# Nanobody variants against a Nitrospirota response regulator

Target, a response regulator from Nitrospirota: MKKILIADDEVPIRLLIHSTLESEEYHIIESENGPDTVAKCLEERPDLLILDLMMPGISGEEVCKKVRSDLRTKAIPIIILTGRGKLSENEAKSFDANVYLTKPFSPLELLDCVSKILTRKK

Starting nanobody, numbered sequentially rather than by an antibody scheme: QVQLQESGGGLVQAGGSLRLSCAASGNTFGIMKMGWYRQAPGKERELVASIFSLGSTYYADSVKGRFTISRDNAKNTVYLQMNSLKPEDTAVYYCAALSLDGYPVRISPDGDFNYWGQGTQVTVSS

Predicted starting complex, target first:
């Protein structure tokens, strides 16, 4: 059973993502702020982090940096959710994330992306 | 790595039809979508059509109703059926794929692609 952490402070978005990924194959954990996201990455060691950049506390950028800097969490695949045009090429390069998914996104695109990441050799 | 091989280009008279094919090989598991771009001399490359692995399609306004994209999953091949061709369709047509084979990957409504074929020439004479 694969563990997925969804980090987004907007309840409707978290609910959409959760319902999209509902499966006997996945265990879903949720977070609504940056510090809690970092703590849960360390505590739960998820197989995938889906991360919104605009959360209370520390930014999603800082969450990404913290996750990548720790040997226990640095290998976790990260999907960043971002608004159209909100992330420049230079800003994106500094995050070291695996996938950048632009909102609005298709639920089926997300499901396909998650499935491919979690079944792919790392 | 994904490799893309186009075929089916050529010379055709206006009003005619061509069918382009693009076979994907290598590490194809991660392919999320495939599509076709075209570039006419002196113009910017433009997305013509794309198809997601789960079946949804996109078409540029200039080709809607005339072009059809389809996929044969067993062959890892996409097709572009081009009907009612016009001289304005003359371009080099490129197959493209978006694959999770090489991070980072951007997924957007505007169709980011990270693998490209070599192109096939389509020439429509008047």
């Amino acid at each position: 059973m694969k563990k997925i952490l969804i980090a987004d402070d907007e309840v409707p978005i978290r609910l959409l993502i959760h319902s999209t990924l509902e499966s006997e194959e996945y265990h879903i954990i949720e977070s609504e702020n940056g510090p809690d996201t970092v703590a849960k990455c360390l505590e739960e060691r998820p197989d995938l982090l889906i991360l919104d950049l605009m959360m209370p506390g520390i930014s999603g950028e800082e969450v990404c940096k913290k996750v990548r800097s720790d040997l226990r969490t640095k290998a976790i695949p990260i999907i960043i959710l971002t608004g159209r045009g909100k992330l420049s090429e230079n800003e994106a390069k500094s995050f070291d994330a695996n996938v950048y998914l632009t909102k609005p996104f298709s639920p089926l695109e997300l499901l396909d992306c998650v499935s491919k990441i979690l079944t792919r050799k790392k | 790595q994904v490799q893309l091989q186009e075929s089916g280009g050529g010379l055709v008279q206006a009003g005619g039809s061509l069918r382009l094919s693009c076979a994907a090989s290598g590490n194809t598991f991660g392919i999320m979508k495939m599509g076709w771009y075209r570039q006419a001399p002196g113009k910017e490359r433009e997305l013509v059509a794309s198809i997601f692995s789960l079946g949804s399609t996109y078409y540029a306004d200039s080709v809607k109703g005339r072009f059809t994209i389809s996929r044969d999953n067993a062959k890892n091949t996409v097709y572009l059926q081009m009907n009612s061709l016009k001289p304005e369709d003359t371009a080099v047509y490129y197959c493209a794929a978006l694959s999770l084979d090489g991070y980072p990957v951007r997924i957007s409504p505007d169709g980011d692609f990270n693998y490209w074929g070599q192109g096939t020439q389509v020439t429509v004479s008047s």

All structures and binding outcomes here are computed predictions, with no measurements behind them.

## 1. I31L + S53Y + L54N

This variant underperforms the starting design in silico, so the start remains the working design. In the binder's CDR2, Tyr53 gives up serine's hydrogen bond to target Asp112, and Asn54 keeps only the Leu108 contact, losing Asp112. These losses may outweigh a new backbone hydrogen bond from Leu31, in CDR1, to target Lys116.

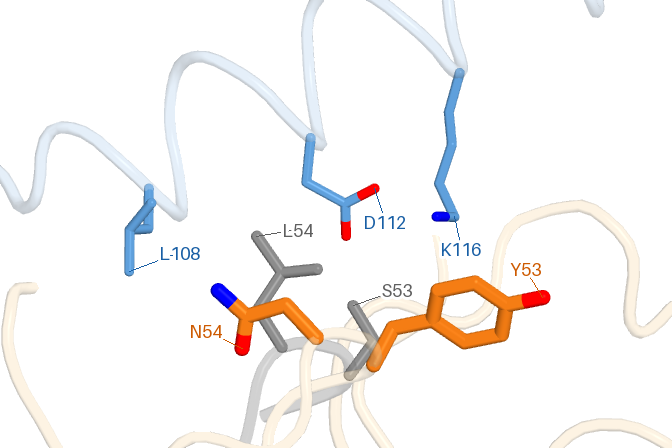
L54N and S53Y beside target Leu108, Asp112 and Lys116, with old side chains gray, new ones orange and target residues blue. Dashes in these pictures mark polar contacts in a single prediction; the text counts only contacts that most of the models share.

## 2. G102Y + P104F + I107W

These CDR3 changes are predicted to be very harmful and are dropped. No reliable complex emerges to explain why. Binder Ile107 ordinarily nestles against target Val99, Leu101 and Cys113 while its backbone pairs with the target's strand, and tryptophan may be too large there.

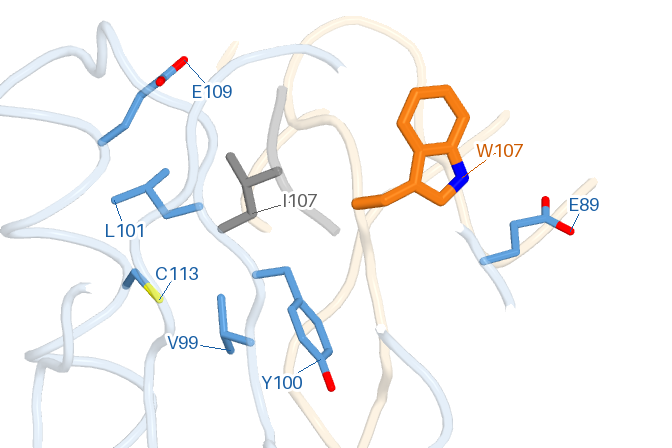
I107W laid onto the earlier pose, near target Val99, Tyr100, Leu101 and Cys113.

## 3. L54I + D101W

The pair comes out far behind in the prediction and is discarded. Binder Leu54 had rested against target Leu108 and Asp112, while Asp101 only grazed Arg120. The variant's placement is too uncertain to show whether the branching at 54 or the bulk at 101 is responsible.

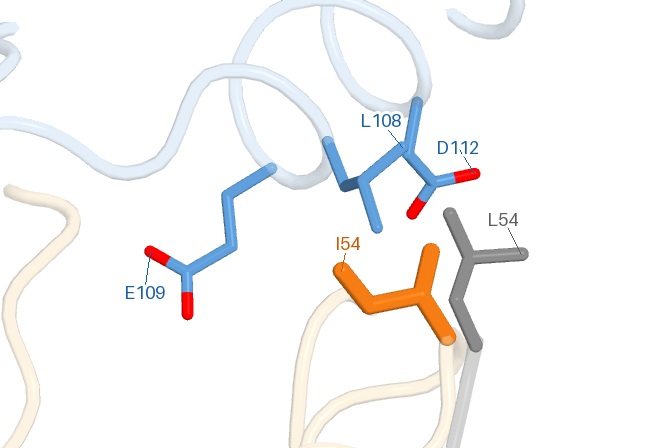
L54I beside target Leu108, Glu109 and Asp112.

## 4. F52W + R106Y

This variant is predicted to be neutral, leaving the working design unchanged. Binder Trp52 lies against target Glu109 as phenylalanine did, and Tyr106 settles onto Ala92 and Tyr100, which arginine only skimmed. Lost contacts, from binder Met32 to Glu109 and from Tyr103 to Arg120, may cancel that gain.

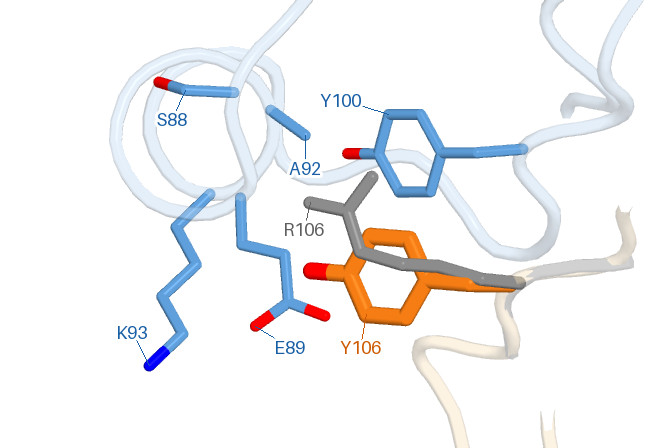
R106Y near target Glu89, Ala92 and Tyr100.

## 5. S53P + R106M + S108Y

Together these are predicted to diminish binding sharply and are not kept. In CDR3, Met106 meets target Ala92 and Tyr100, while Tyr108 contacts Lys86 and Thr102 and hydrogen-bonds to the Leu87 backbone. However, binder Pro53 has no hydroxyl for target Asp112, and CDR1 loses packing against Glu109, Lys116 and Thr119. A weaker hold on that helix may be the cost.

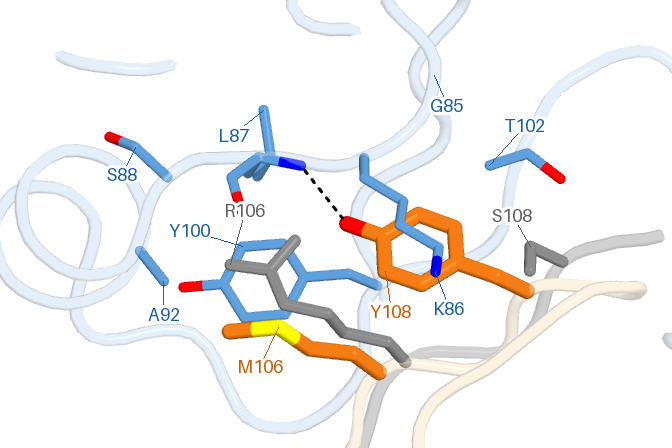
R106M and S108Y among target Lys86, Leu87, Ala92, Tyr100 and Thr102.

## 6. G30F + R106Y

This variant comes out ahead in the prediction and becomes the working design. In CDR1, Phe30 spreads over target Lys116 and Arg120, where glycine offered almost nothing. The long hydrocarbon stems of these charged residues make good partners for a ring. Binder Tyr106 again covers target Ala92 and Tyr100. Variant 4 hints that Phe30 matters, but its F52W change clouds the comparison.

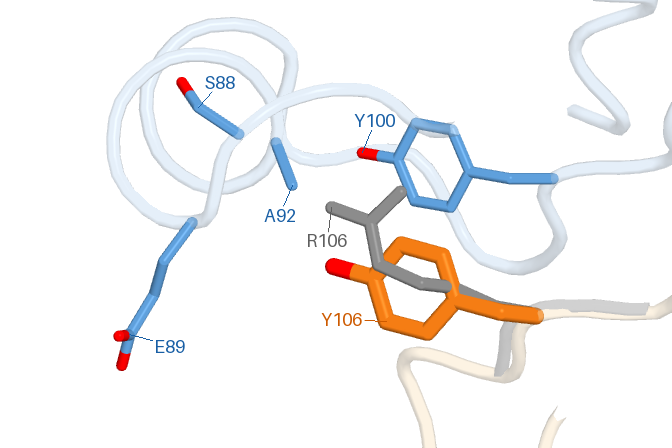
R106Y beside target Ser88, Glu89, Ala92 and Tyr100.

## 7. L54M + S56T + Y106F

These changes are predicted to be beneficial, and all enter the working design. Binder Phe106 retains the contacts with target Ala92 and Tyr100 and adds Glu89, so the hydroxyl appears dispensable. In CDR2, Met54 preserves leucine's contacts with target Leu108 and Asp112, and Thr56 brushes Ser106 and Glu109. The gain cannot be assigned to any one change.

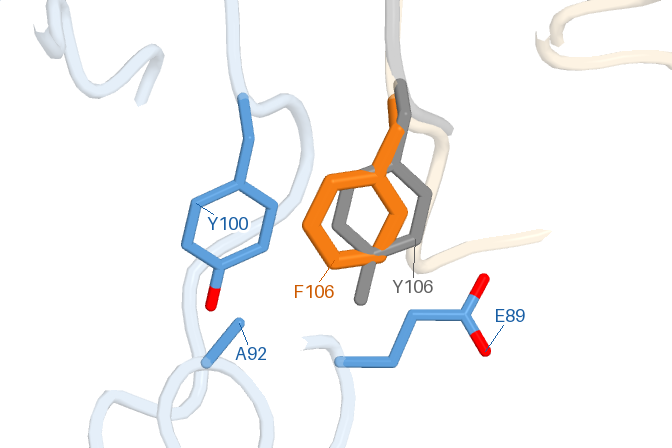
Y106F against target Glu89, Ala92 and Tyr100.

## 8. F30S + M32L + T56S

The variant underperforms the working design in silico and is set aside. Binder Phe30 had covered target Lys116, Thr119 and Arg120, whereas serine just reaches Lys116. Leu32 keeps target Cys113 but loses Asp112, and Ser56 remains peripheral. Reduced CDR1 coverage of the helix is a plausible cause.

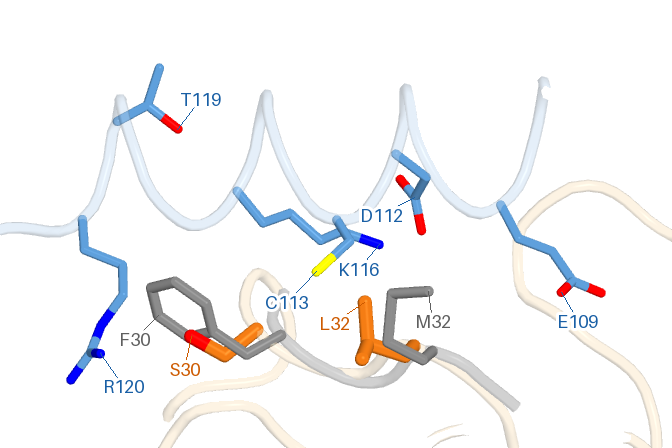
M32L and F30S near target Asp112, Cys113, Lys116, Thr119 and Arg120.

## 9. G55A + I107F

This pair is predicted to be strongly deleterious and is not adopted. Binder Phe107 still pairs its backbone with target Tyr100 and Thr102, but loses an additional hydrogen bond to Thr102 and trades Val99 for Glu109. As in variant 2, an aromatic ring may fit this site poorly. Ala55 also loses glycine's faint contact with target Glu109 and could restrict the CDR2 turn.

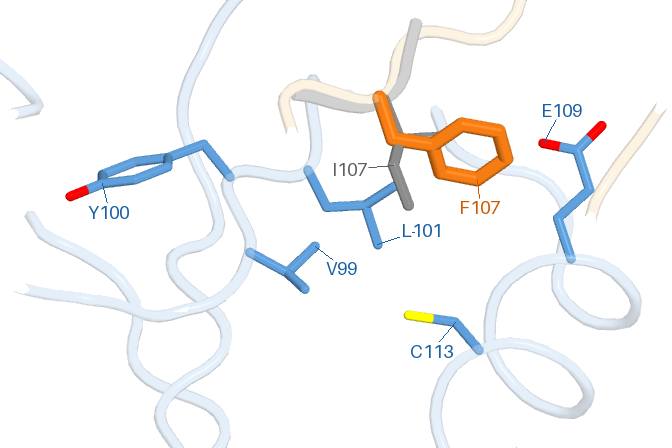
I107F among target Val99, Tyr100, Leu101, Glu109 and Cys113.

## 10. F106G + D110P

These CDR3 changes come out far behind in the prediction, so the working design stands. Gly106 removes the ring that covered target Glu89, Ala92 and Tyr100, and Pro110 abolishes a salt bridge to target Arg84. The binder shifts position, and its new CDR2 contacts apparently fail to compensate.

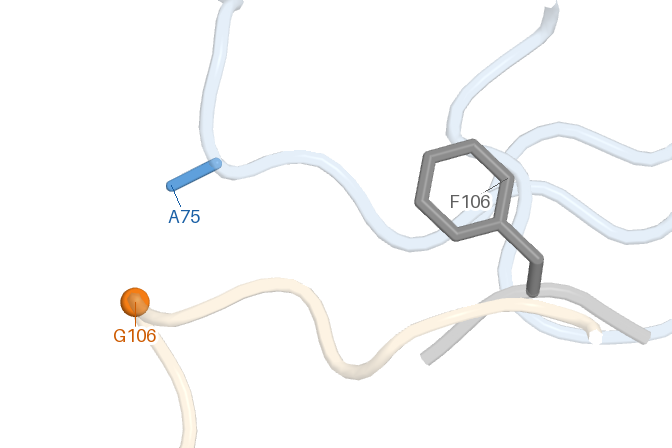
F106G near target Ala75, with the old binder laid onto the new pose.

## 11. F52T + F106A

This variant is predicted to be harmful and is dropped. Binder Thr52 has no stable contact where phenylalanine met target Glu109, and Ala106 scarcely reaches Tyr100. Both side chains are probably too short to replace the rings. The salt bridge from binder Asp110 to target Arg84 also disappears, along with two CDR3 backbone hydrogen bonds.

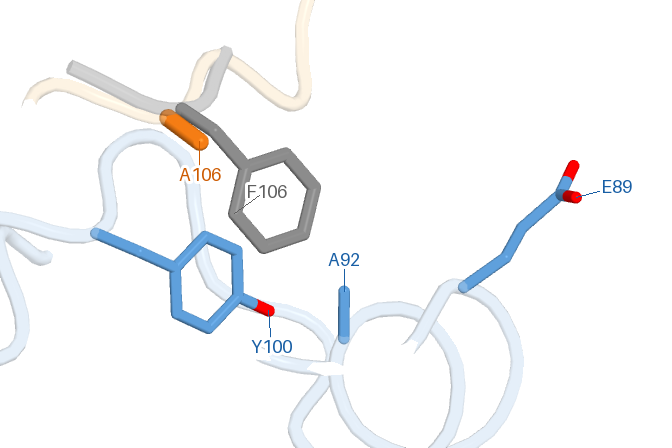
F106A near target Glu89, Ala92 and Tyr100.

## 12. F29L + Y103R

The prediction puts this pair behind the working design, and neither change is retained. Binder Leu29 only skims target Lys116, where phenylalanine covered both it and Thr119. In CDR3, Arg103 gives up tyrosine's packing against target Asn98, Val99 and Arg120. A positive charge so near Arg120 may also be unfavorable.

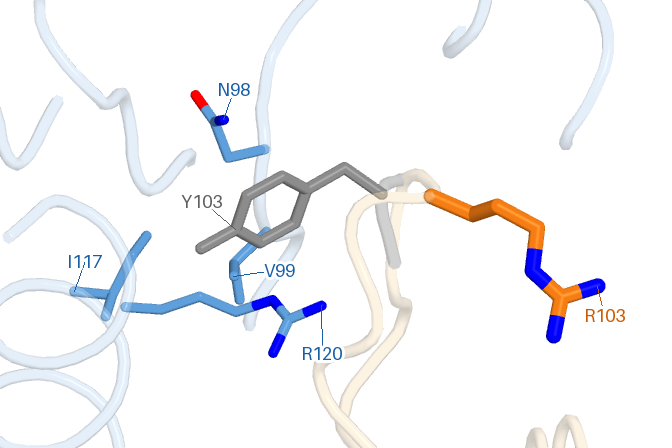
Y103R near target Asn98, Val99, Ile117 and Arg120.

## 13. G102R + Y103L

These changes are predicted to boost binding, and both join the working design. Binder Leu103 keeps target Asn98 and Arg120 and exchanges Val99 for Ile117. Binder Leu100 now reaches Ile117 too, and Val105 picks up Val99, suggesting a snugger hydrophobic fit between the target's helix and strand. Arg102 makes no lasting contact, though an indirect contribution remains possible.

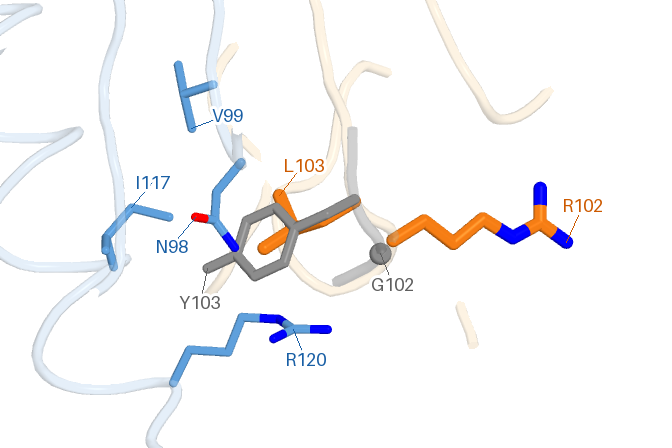
Y103L and G102R near target Asn98, Val99, Ile117 and Arg120.

## 14. F29Y + F30G + F52N

This variant underperforms heavily in silico and is discarded. Binder Tyr29 keeps target Lys116 and hydrogen-bonds to Thr119, but Gly30 and Asn52 surrender the ring contacts along the helix. Binder Leu100 and Leu103 also lose target Ile117. The new hydrogen bond seems a poor trade for so much packing.

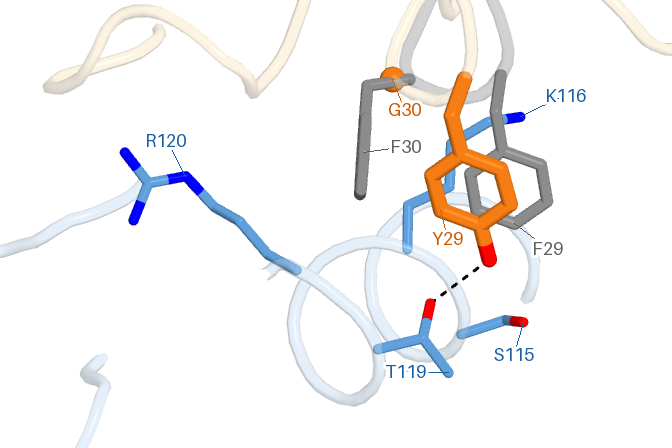
F29Y and F30G beside target Lys116, Thr119 and Arg120.

## 15. S53Y + P104F

The pair is predicted to be highly deleterious and is left out. Binder Ser53 had hydrogen-bonded to target Asp112, and Pro104 had rested against Asn98. With no dependable model of the complex, the cause is unresolved. Both changes appeared in earlier variants that fell behind, but neither is tested alone.

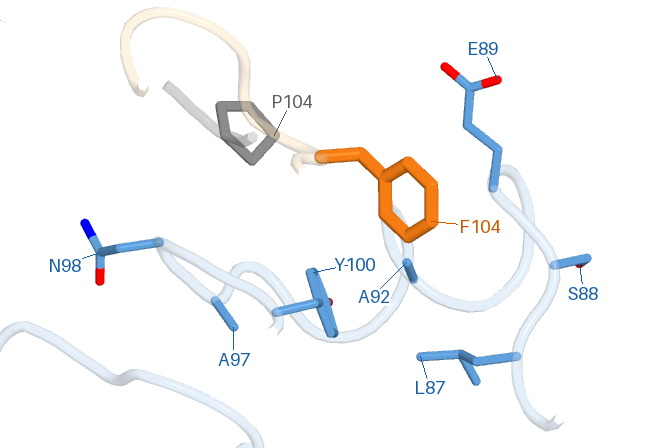
P104F near target Ala92, Ala97, Asn98 and Tyr100.

## 16. F52V + S108T

These changes are predicted to diminish binding and are not carried forward. Binder Val52 hardly reaches target Glu109, and neighboring Met54 loses Asp112. Thr108, like serine, only grazes target Thr102. Since valine is hydrophobic too, position 52 seems to need size as well.

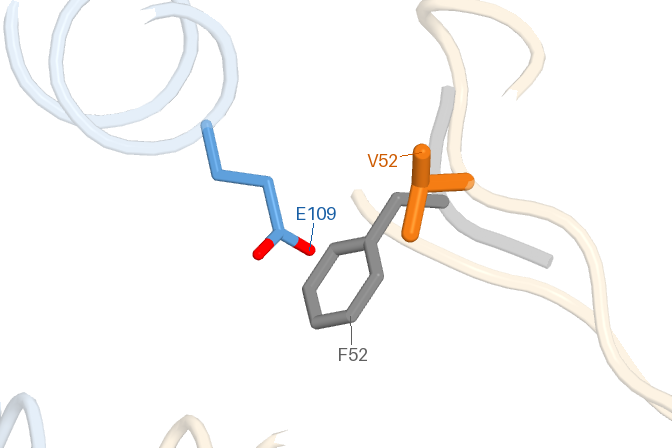
F52V beside target Glu109.

## The resulting design

The best design is variant 13, carrying G30F + L54M + S56T + G102R + Y103L + R106F relative to the start. It comes out far ahead of the start in the prediction, with a confidently modelled interface.

Final sequence: QVQLQESGGGLVQAGGSLRLSCAASGNTFFIMKMGWYRQAPGKERELVASIFSMGTTYYADSVKGRFTISRDNAKNTVYLQMNSLKPEDTAVYYCAALSLDRLPVFISPDGDFNYWGQGTQVTVSS

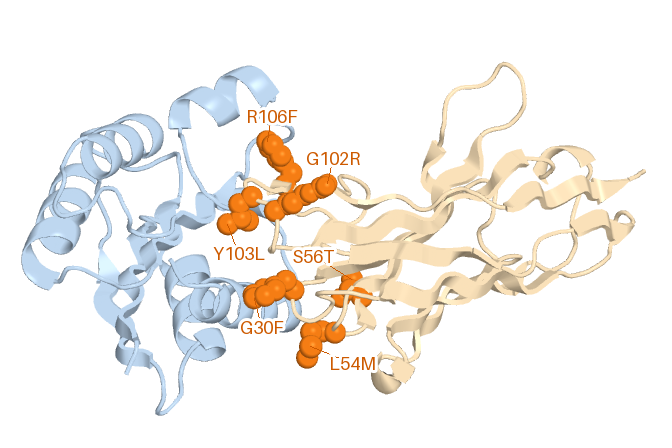
The whole final complex, with the target pale blue, the binder pale orange and side chains that differ from the start as orange spheres.

## What this target wants

The predictions favor a binder that covers the target helix from Leu108 to Arg120 and pairs with the strand from Val99 to Thr102. Because changes always come in groups, each preference is an inference.

Along the helix, they favor aromatic rings at binder positions 29 and 30, over target Lys116, Thr119 and Arg120, and at 52, against Glu109. Binder Met32 covers target Asp112 and Cys113, Ser53 supplies a small hydrogen-bond donor for Asp112, and methionine or leucine at 54 meets Leu108.

In CDR3, they favor aliphatic side chains between helix and strand: binder Leu100 and Leu103 against target Ile117, and Val105 and Ile107 against Val99. The backbones of 105 and 107 hydrogen-bond to target Asn98, Tyr100 and Thr102, while a ring at binder 106 covers Ala92 and Tyr100.

The predictions argue against shrinking the binder's rings at 29, 30, 52 or 106, replacing Ser53 with tyrosine or proline, putting arginine at 103, and placing aromatic bulk at 104 or 107.